Worked Problems in Binder Design: A Minibinder Against a Leptospira Periplasmic Heavy Metal Sensor

The target is a periplasmic heavy metal sensor from Leptospira, and the binder is a minibinder of 64 residues. Every structure and every binding outcome below is computed; none has been measured.

Target sequence: MFRKVAKMTAILAVISSAIVFAQGCGHHKWLSPEKRAEMVVQKLKSELELNESQAATLEKIKGEVLAKRKELNLPEGHFLPKEAVDEIRGEKLNVDKWNKYGQEREKKKGELRTFILKKAVEFHAILTPAQRNKLADLITKFQDKFRKEKEEG

Starting design: SDEEDNRIFIRQAAEMMKEFLEENGEGDEETDEVIDKLAEEFIKEEDDGIASLFAAYATIEAAL

Predicted starting complex, target first:
């Protein structure tokens, strides 16, 4: 279902999910969202052998995704916002207000995912057929490795 | 260093994939072990950097 639709967008979608989700994982040396985005761009440039114009477009897309994330002011990973933590100090918690925190977070995540998908479509459009095939082959190679490991385990 | 950053990048991606699958009700211990094993293999072999990148990203694709 949604998995097939997301094949060409997986790389950019991971940038967004990684930024939001992994910040709360507790590893002492986790990379910043900016550094992670930089590394994805460098790996794509190298693997797809992007020309200067394609590379510049990818750099622009990286900047736009990072800016959109800041615009949405998404909380880090699964941490509560300061307002919610402060409410715990009080005598009563407001169920409706707490539901609203969750609903707003999910709405913002959806908006970011949609934005990244739009940018991934733009990036796909500037690739040559050979670059698109190479990207698809790399994805297939990983899926085959994953399936083989699961089958043998 | 760049080498250390690459290891952290791949391990972060593996953790994100496992958490993403659990969030969507598709995670289990066997899948987590496979994801971690593939991530460490990509780090150890240092073959094709994009294969390391796709270890994390293609597993997330399974959740989308």

The starting design is modelled as three helices lying against a helical surface of the target. That surface mixes greasy residues with many lysines and arginines. Helix 1 of the binder runs along the target's Trp30 to Lys43 stretch: binder Ile8 and Phe9 pack on Leu31, Gln12 hydrogen-bonds to the backbone of Leu31, and Asp5 forms a salt bridge with Lys35. Helix 2 sits near the target's far end, where binder Thr31, Val34, Ile35 and Leu38 pack on Phe146. Helix 3 lies between, with binder Phe54 on the target's Phe142 and Tyr57 on Val40. Each problem changes the best design so far.

Problem. Evaluate how Ala63Leu, in the loop after helix 3, affects this binder compared with the starting design.

Solution. It probably outperforms it, so the edit is carried forward. Ala63 has no steady contact with the target. Leu63 lies loosely near the target's Arg36, Arg69, Leu74 and Leu112. The whole pose also shifts, and binder Ile50 now packs on Phe142 while Ala56 packs on Val40. A larger, greasier side chain plausibly gives the tail something to hold with, though the shift may matter as much.

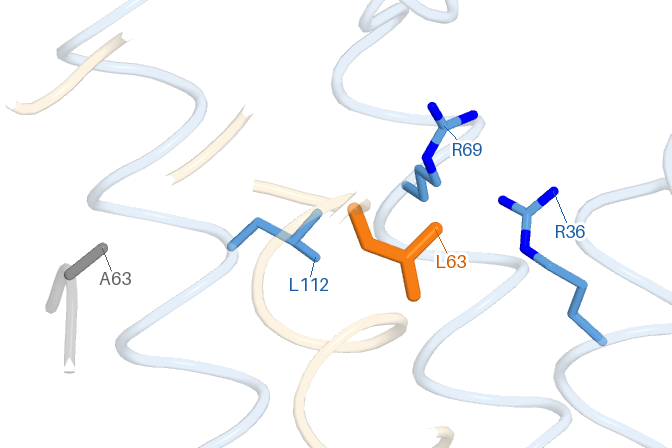
Close-up of Ala63Leu, with the old binder laid onto the new pose: old side chain gray, new one orange, and the target's Arg36, Arg69 and Leu112 blue. In every panel, a dashed line is a polar contact in that particular model; the text goes by what most predictions agree on, which may be fewer bonds.

Problem. Had the designers chosen Asn6Glu, near the start of helix 1, would the binder have held onto the target more firmly?

Solution. No, it is predicted to hold about as firmly as before, and the best design so far stays unchanged. Asn6 makes a hydrogen bond to the target's Lys43, and Glu6 replaces it with a salt bridge to the same lysine. Both side chains suit a positively charged partner, which probably explains the small difference.

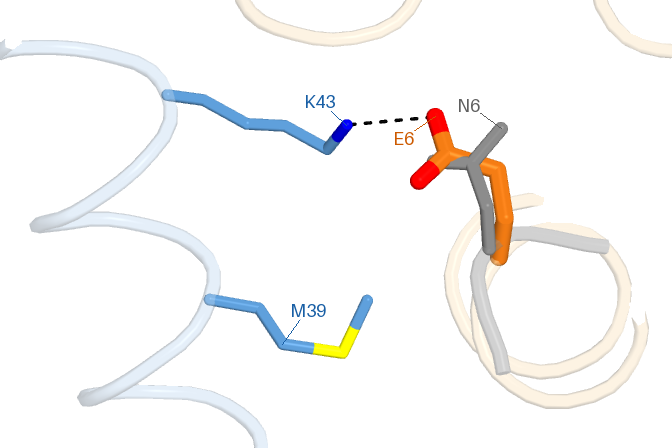
Close-up of Asn6Glu, with the target's Met39 and Lys43.

Problem. True or false: Thr31Ser and Val34Thr in helix 2, together with Tyr57Leu in helix 3, would boost the binder's affinity for the target.

Solution. False; predicted affinity goes down, and by a lot. The edits are dropped. Before them, Thr31 packs on the target's Phe146 and hydrogen-bonds to Lys150, Val34 packs on Phe146, Glu149 and Lys150, and Tyr57 no longer has a steady target contact. For the variant, the model settles on no trustworthy placement, so there are no new contacts to compare. Val34Thr does put a more polar side chain beside Phe146, which may hurt, but this variant cannot say which edit is to blame.

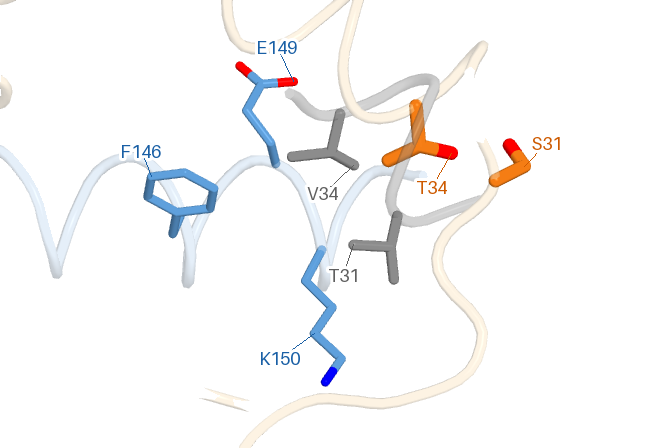
Close-up of Val34Thr and Thr31Ser, with the target's Phe146, Glu149 and Lys150.

Problem. Does the binder bind the target better with Thr31Ser alone?

Solution. No, it is predicted to bind far worse, and Thr31 stays. Thr31 packs on the target's Phe146 and hydrogen-bonds to Lys150. Serine keeps the hydroxyl group and loses only a methyl, a small change for so large a predicted drop. The variant again has no reliable modelled position, so the contacts cannot explain the result.

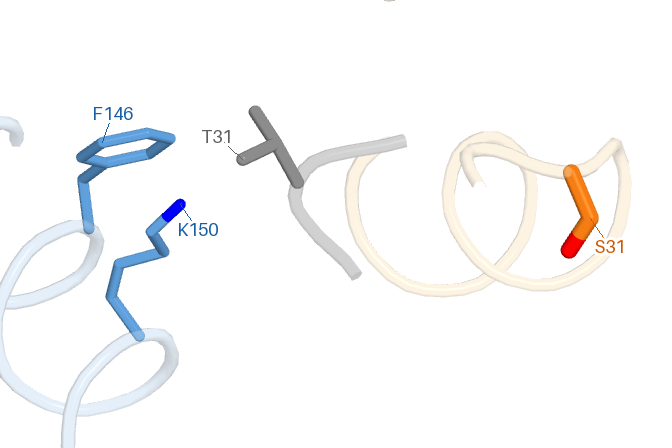
Close-up of Thr31Ser, with the variant laid onto the earlier design's pose and the target's Phe146 and Lys150.

Problem. Would ordering Leu53Ile, in helix 3, give me a better binder than I have now?

Solution. Yes, a better binder by prediction, and Ile53 is carried forward. Leucine and isoleucine both pack on the target's Leu138 and Ile139, as expected of two greasy side chains of equal size. The visible changes are elsewhere. The backbone of binder Leu63 now hydrogen-bonds to Arg69 and its side chain packs on Arg113, while the backbone of Leu64 hydrogen-bonds to Arg36. Binder Met17 lets go of Phe142. The better-anchored tail may account for the gain, but how the edit brings it about is not clear.

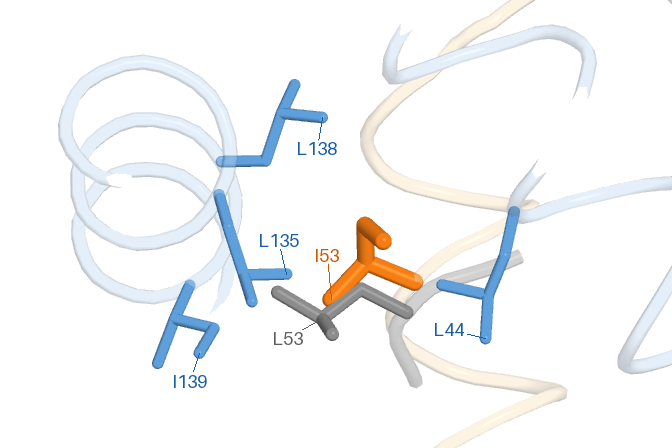
Close-up of Leu53Ile, with the target's Leu44, Leu135, Leu138 and Ile139.

Problem. Evaluate how Glu23Trp at the end of helix 1, Ile53Tyr in helix 3 and Leu64Ala at the tail, made together, affect this binder compared with the best design so far.

Solution. The variant probably underperforms it by a wide margin, and all three edits are dropped. Glu23 sits loosely near the target's His78 and Lys109, while Trp23 has no steady contact. Ile53 packs on Leu138 and Ile139; Tyr53 touches nothing steadily. Leu64 loses its packing on Ala37 and its backbone hydrogen bond to Arg36, leaving Ala64 only loosely near Leu112. The pose shifts, and binder Ser52 and Thr59 also lose their partners. Tyrosine's bulk and polar hydroxyl may fit poorly where isoleucine sat, but the three edits cannot be separated.

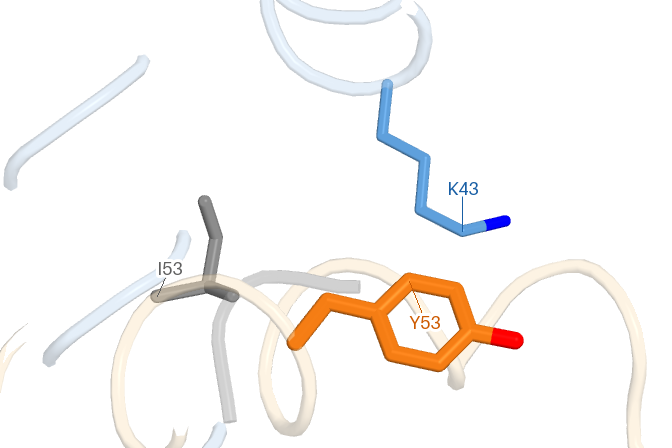
Close-up of Ile53Tyr, with the old binder laid onto the new pose and the target's Lys43.

Problem. Had the designers chosen Ser52Val and Ile53Leu in helix 3 along with Leu63Ala in the tail, would the binder have held onto the target more firmly?

Solution. No, far less firmly by prediction, and the best design so far stands. Two of these edits restore residues of the starting design. Leu53 keeps the packing on the target's Leu138 and Ile139. Val52 packs on Val40 and Lys43 but gives up Glu47. Leu63 had a backbone hydrogen bond to Arg69 and packed on Lys109, Leu112 and Arg113; Ala63 only grazes the last three. The pose shifts too, and although binder Asp47 gains a salt bridge with Lys141, contacts to Arg36 and Val40 are lost. Alanine is probably too small to fill leucine's place, but the blame is shared among the edits.

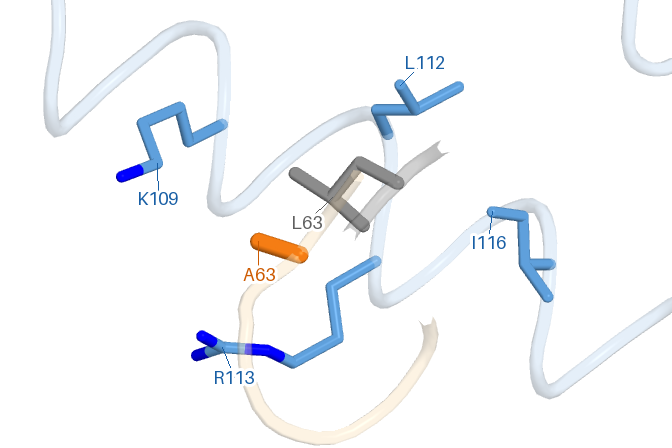
Close-up of Leu63Ala, with the target's Lys109, Leu112, Arg113 and Ile116.

Problem. True or false: Thr59Asn, near the end of helix 3, would boost the binder's affinity for the target.

Solution. False; predicted affinity goes down sharply, and Thr59 is kept. Thr59 packs on the target's Arg36 and Val40. Asn59 gains a hydrogen bond to Arg36 but loses Val40. Nearby, binder Ser52 loses Glu47, and Leu63 loses Lys109 and Arg113. Asparagine is more polar than threonine and so probably suits the greasy valine less.

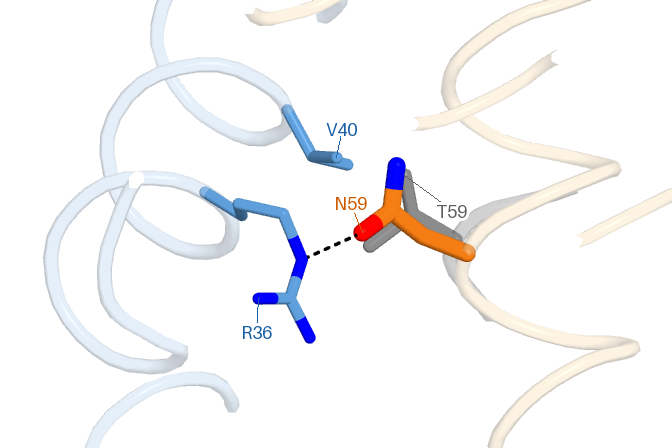
Close-up of Thr59Asn, with the target's Arg36 and Val40.

Problem. Does the binder bind the target better with Phe9Gln in helix 1, Lys37His in helix 2 and Ala56Phe in helix 3?

Solution. No, much worse by prediction, and none of the three is kept. Phe9 packs on the target's Leu31, Arg36, Met39, Val40 and Lys43. Lys37 forms a salt bridge with Glu149, and Ala56 packs on Val40. The variant's pose is too uncertain to show what replaces these contacts. Swapping a large aromatic ring for polar glutamine at position 9 is a plausible cost, but the edits came together and none can be singled out.

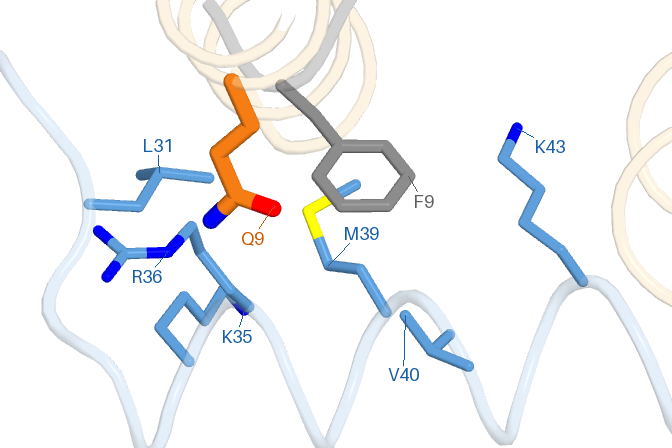
Close-up of Phe9Gln, with the variant laid onto the earlier design's pose and the target's Leu31, Lys35, Arg36, Met39, Val40 and Lys43.

Problem. Would ordering Tyr57Leu, in helix 3, give me a better binder than I have now?

Solution. No, a far worse binder by prediction, so Tyr57 stays. Neither tyrosine nor leucine makes a steady contact with the target here. The changes are in the tail: binder Leu63 trades Lys109 and Arg113 for Ile116, and Leu64 loses its backbone hydrogen bond to Arg36 while packing on Arg113. Those shifts do not clearly explain so large a drop. The tyrosine may matter to the binder's own structure, but the contacts cannot show it.

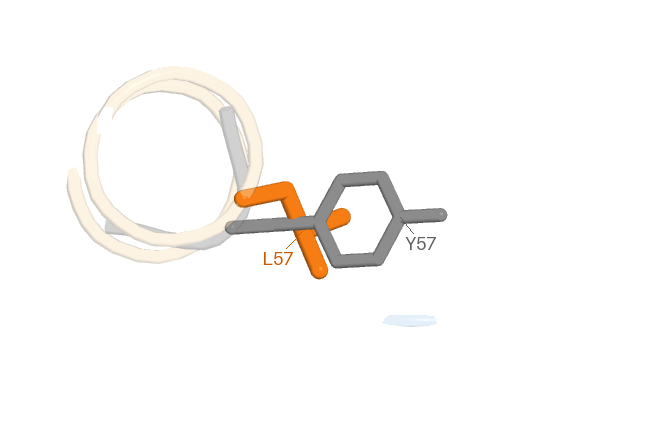
Close-up of Tyr57Leu, where no target residue is close enough to be drawn.

Problem. Evaluate how Asn6Lys, Phe9Tyr and Phe20Leu, all in helix 1, affect this binder compared with the best design so far.

Solution. The variant probably underperforms it badly, and the edits are dropped. Asn6 had hydrogen-bonded to the target's Lys43, whereas Lys6 only brushes Met39. Tyr9 keeps Arg36, Met39 and Val40 but loses Leu31 and Lys43. Position 20 has no steady target contact either way. The pose shifts, binder Leu63 loses Lys109 and Leu112, and binder Asp47 ends up near the target's Glu47, a like charge. Putting a lysine where the target already offers one probably invites repulsion, though the edits' separate effects are unknown.

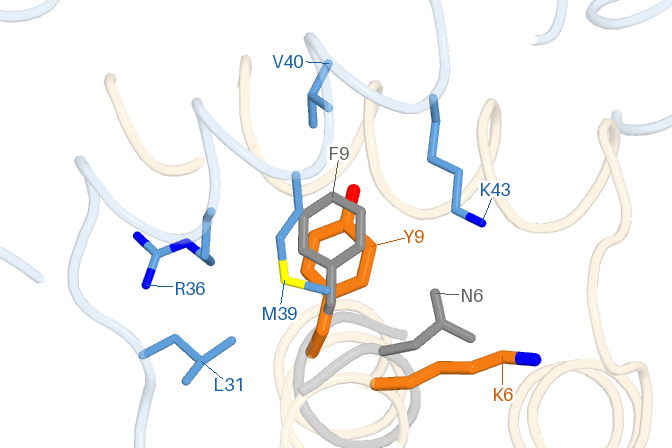
Close-up of Phe9Tyr and Asn6Lys, with the target's Leu31, Arg36, Met39, Val40 and Lys43.

Problem. Had the designers chosen Thr31Ser in helix 2 with Gly49Pro and Ala56Ile in helix 3, would the binder have held onto the target more firmly?

Solution. Yes, more firmly by prediction, and all three edits are carried forward. Ser31 keeps the hydrogen bond to the target's Lys150 but gives up Phe146. Pro49 packs on Glu47 and Leu138, which Gly49 only grazed. Ile56 packs on Val40, Lys43 and Leu44, where Ala56 reached Val40 alone. Binder Met17 regains Phe142, while Glu19 loses a hydrogen bond to His78. The larger nonpolar side chains at 49 and 56 plausibly help, but the credit belongs to the set. Thr31Ser alone was predicted to be far worse on the earlier design, so its effect seems to depend on its company.

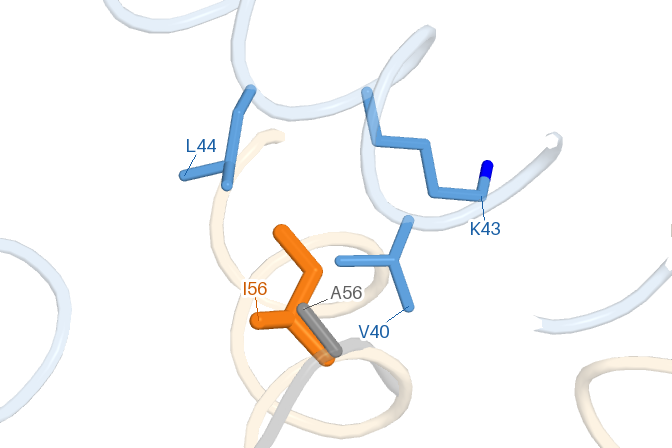
Close-up of Ala56Ile, with the target's Val40, Lys43 and Leu44.

Problem. True or false: Gln12Glu, midway along helix 1, would boost the binder's affinity for the target.

Solution. False; predicted affinity goes down by a large amount, and Gln12 is kept. Gln12 packs on the target's Trp30 and Arg36, and its side chain hydrogen-bonds to the backbone of Leu31. Glu12 keeps that hydrogen bond, still packs on Trp30, and adds a salt bridge with Arg36. On paper this looks at least as good, so the contacts do not explain the drop. A favorable-looking charge pair is no guarantee.

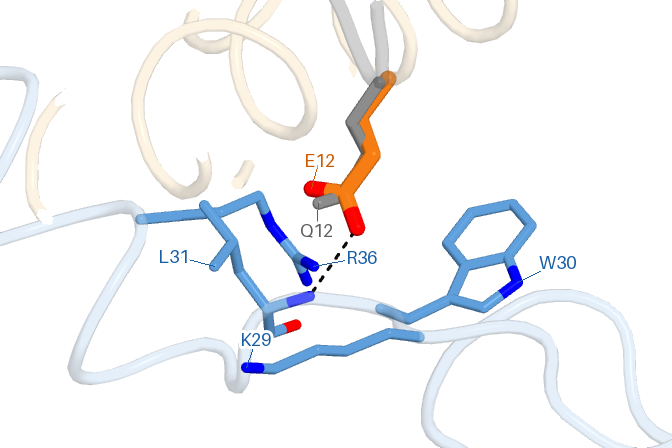
Close-up of Gln12Glu, with the target's Lys29, Trp30, Leu31 and Arg36.

Problem. Does the binder bind the target better with Asp5Glu in helix 1 and Glu30Leu and Ile35Ser in helix 2?

Solution. No, far worse by prediction, and the best design so far is unchanged. Asp5 forms a salt bridge with the target's Lys35 and packs on Met39, Glu30 packs on Lys150, and Ile35 packs on Phe146. The model gives no dependable pose for the variant. Removing a negative charge beside a lysine and placing polar serine beside a phenylalanine are both plausible costs, but the edits cannot be told apart.

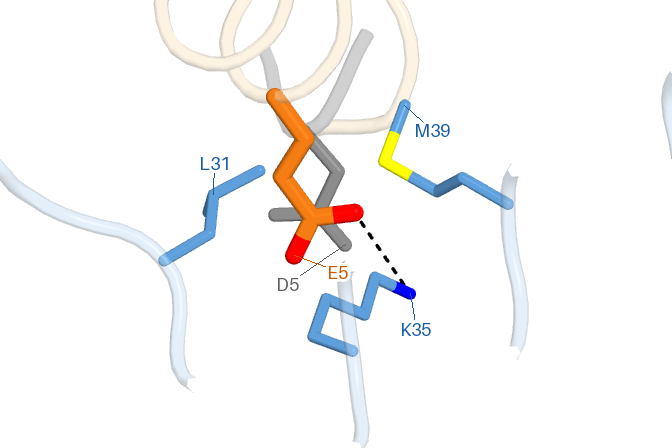
Close-up of Asp5Glu, with the target's Leu31, Lys35 and Met39.

Problem. Would ordering Arg11Leu, in helix 1, give me a better binder than I have now?

Solution. No, an equivalent binder by prediction, so Arg11 stays. Arg11 only grazes the target's Trp30, while Leu11 packs on it, and binder Glu19 regains its hydrogen bond to His78. A greasy side chain suits an aromatic one, yet the extra contact brings no predicted gain.

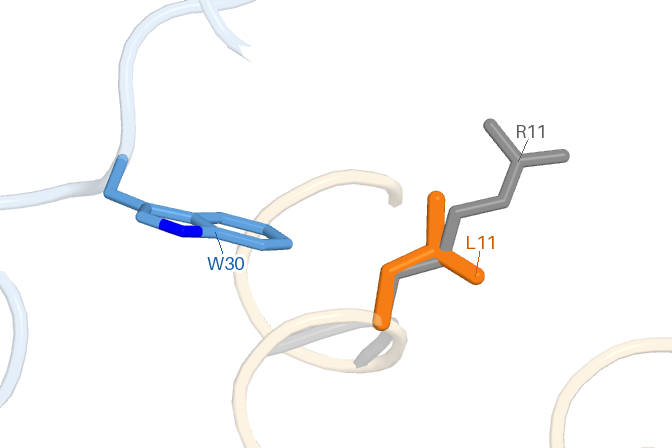
Close-up of Arg11Leu, with the target's Trp30.

Problem. Evaluate how Met16Asp, in helix 1, affects this binder compared with the best design so far.

Solution. It probably matches it, and Met16 is retained. Met16 packs on the target's Arg36, and Asp16 forms a salt bridge with it instead. Binder Leu64 also comes to pack on Pro33. Packing and charge pairing seem to be interchangeable ways of meeting this arginine from position 16.

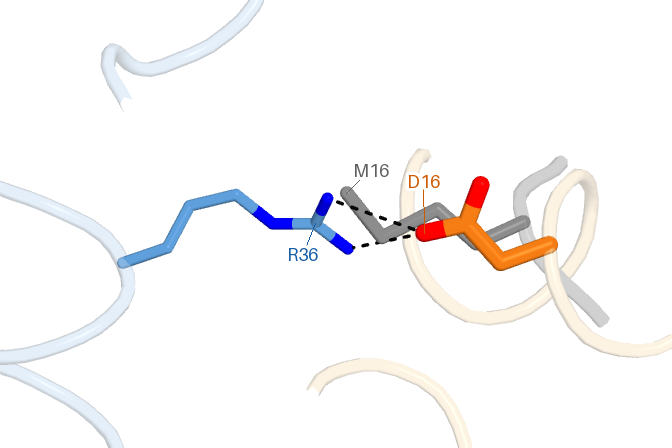
Close-up of Met16Asp, with the target's Arg36.

Problem. Had the designers chosen Ala58Gly, in helix 3, would the binder have held onto the target more firmly?

Solution. No, less firmly by prediction, and Ala58 stays. Neither residue makes a steady contact with the target. Nearby, binder Tyr57 gains packing on Phe142 while Phe42 loses it. One aromatic contact replaces another, so the contacts leave the drop unexplained.

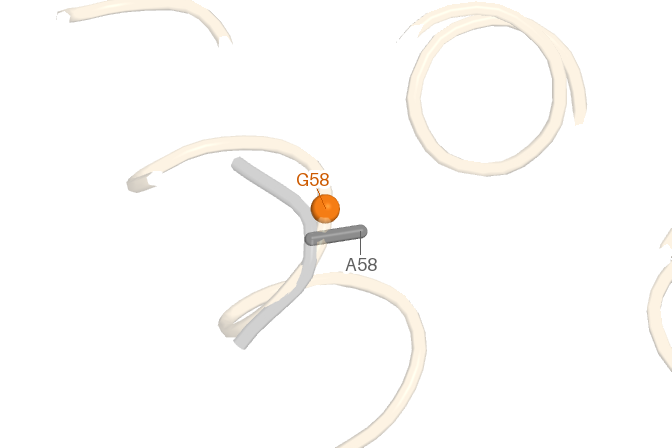
Close-up of Ala58Gly, where no target residue is close enough to be drawn.

The overall best design is therefore the start with Ala63Leu, Leu53Ile, Thr31Ser, Gly49Pro and Ala56Ile. It is predicted to bind far better than the starting design.

Final design: SDEEDNRIFIRQAAEMMKEFLEENGEGDEESDEVIDKLAEEFIKEEDDPIASIFAIYATIEALL

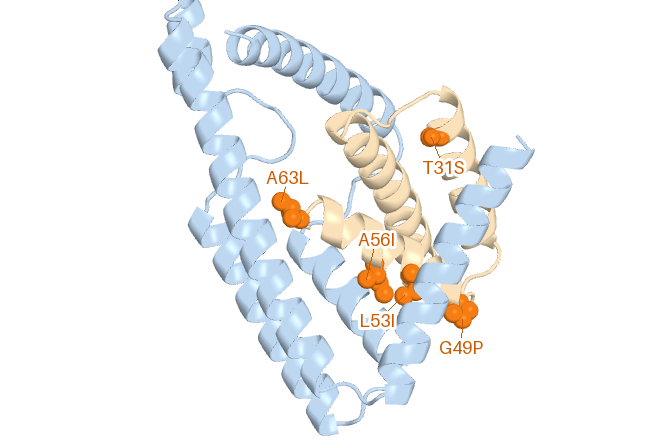
The whole final complex, with the target pale blue, the binder pale orange, and the side chains that differ from the start shown as orange spheres.

What does this target want from a binder? The predictions favor greasy side chains where helix 3 meets the target: isoleucine at 53 on the target's Leu138 and Ile139, and isoleucine at 56 with proline at 49, though those two were tested only together with Ser31. They favor leucine at 63, near Leu112 and the arginines around it, and threonine over asparagine at 59, against Arg36 and Val40.

In helix 1, Phe9 covers a greasy patch around Leu31, Met39 and Val40; both replacements tried there failed, but always in company. Facing the target's many lysines and arginines, acidic or neutral polar side chains look suitable: Asp5 meets Lys35, and either asparagine or glutamate serves at 6 against Lys43. Lysine at 6 is best avoided, with the caution that it was tried only alongside other edits. Charge is not a universal remedy, since glutamate at 12 is predicted to be much worse than glutamine.

In helix 2, Val34, Ile35 and Leu38 pack on Phe146, and the predictions give no support for polar replacements at 34 or 35, which were tested only in groups. Serine at 31 is favored only alongside Pro49 and Ile56. Positions 11 and 16 tolerate change. Finally, Tyr57 and Ala58 are worth keeping even though neither touches the target steadily in the best design: a residue can matter to the prediction without being a contact.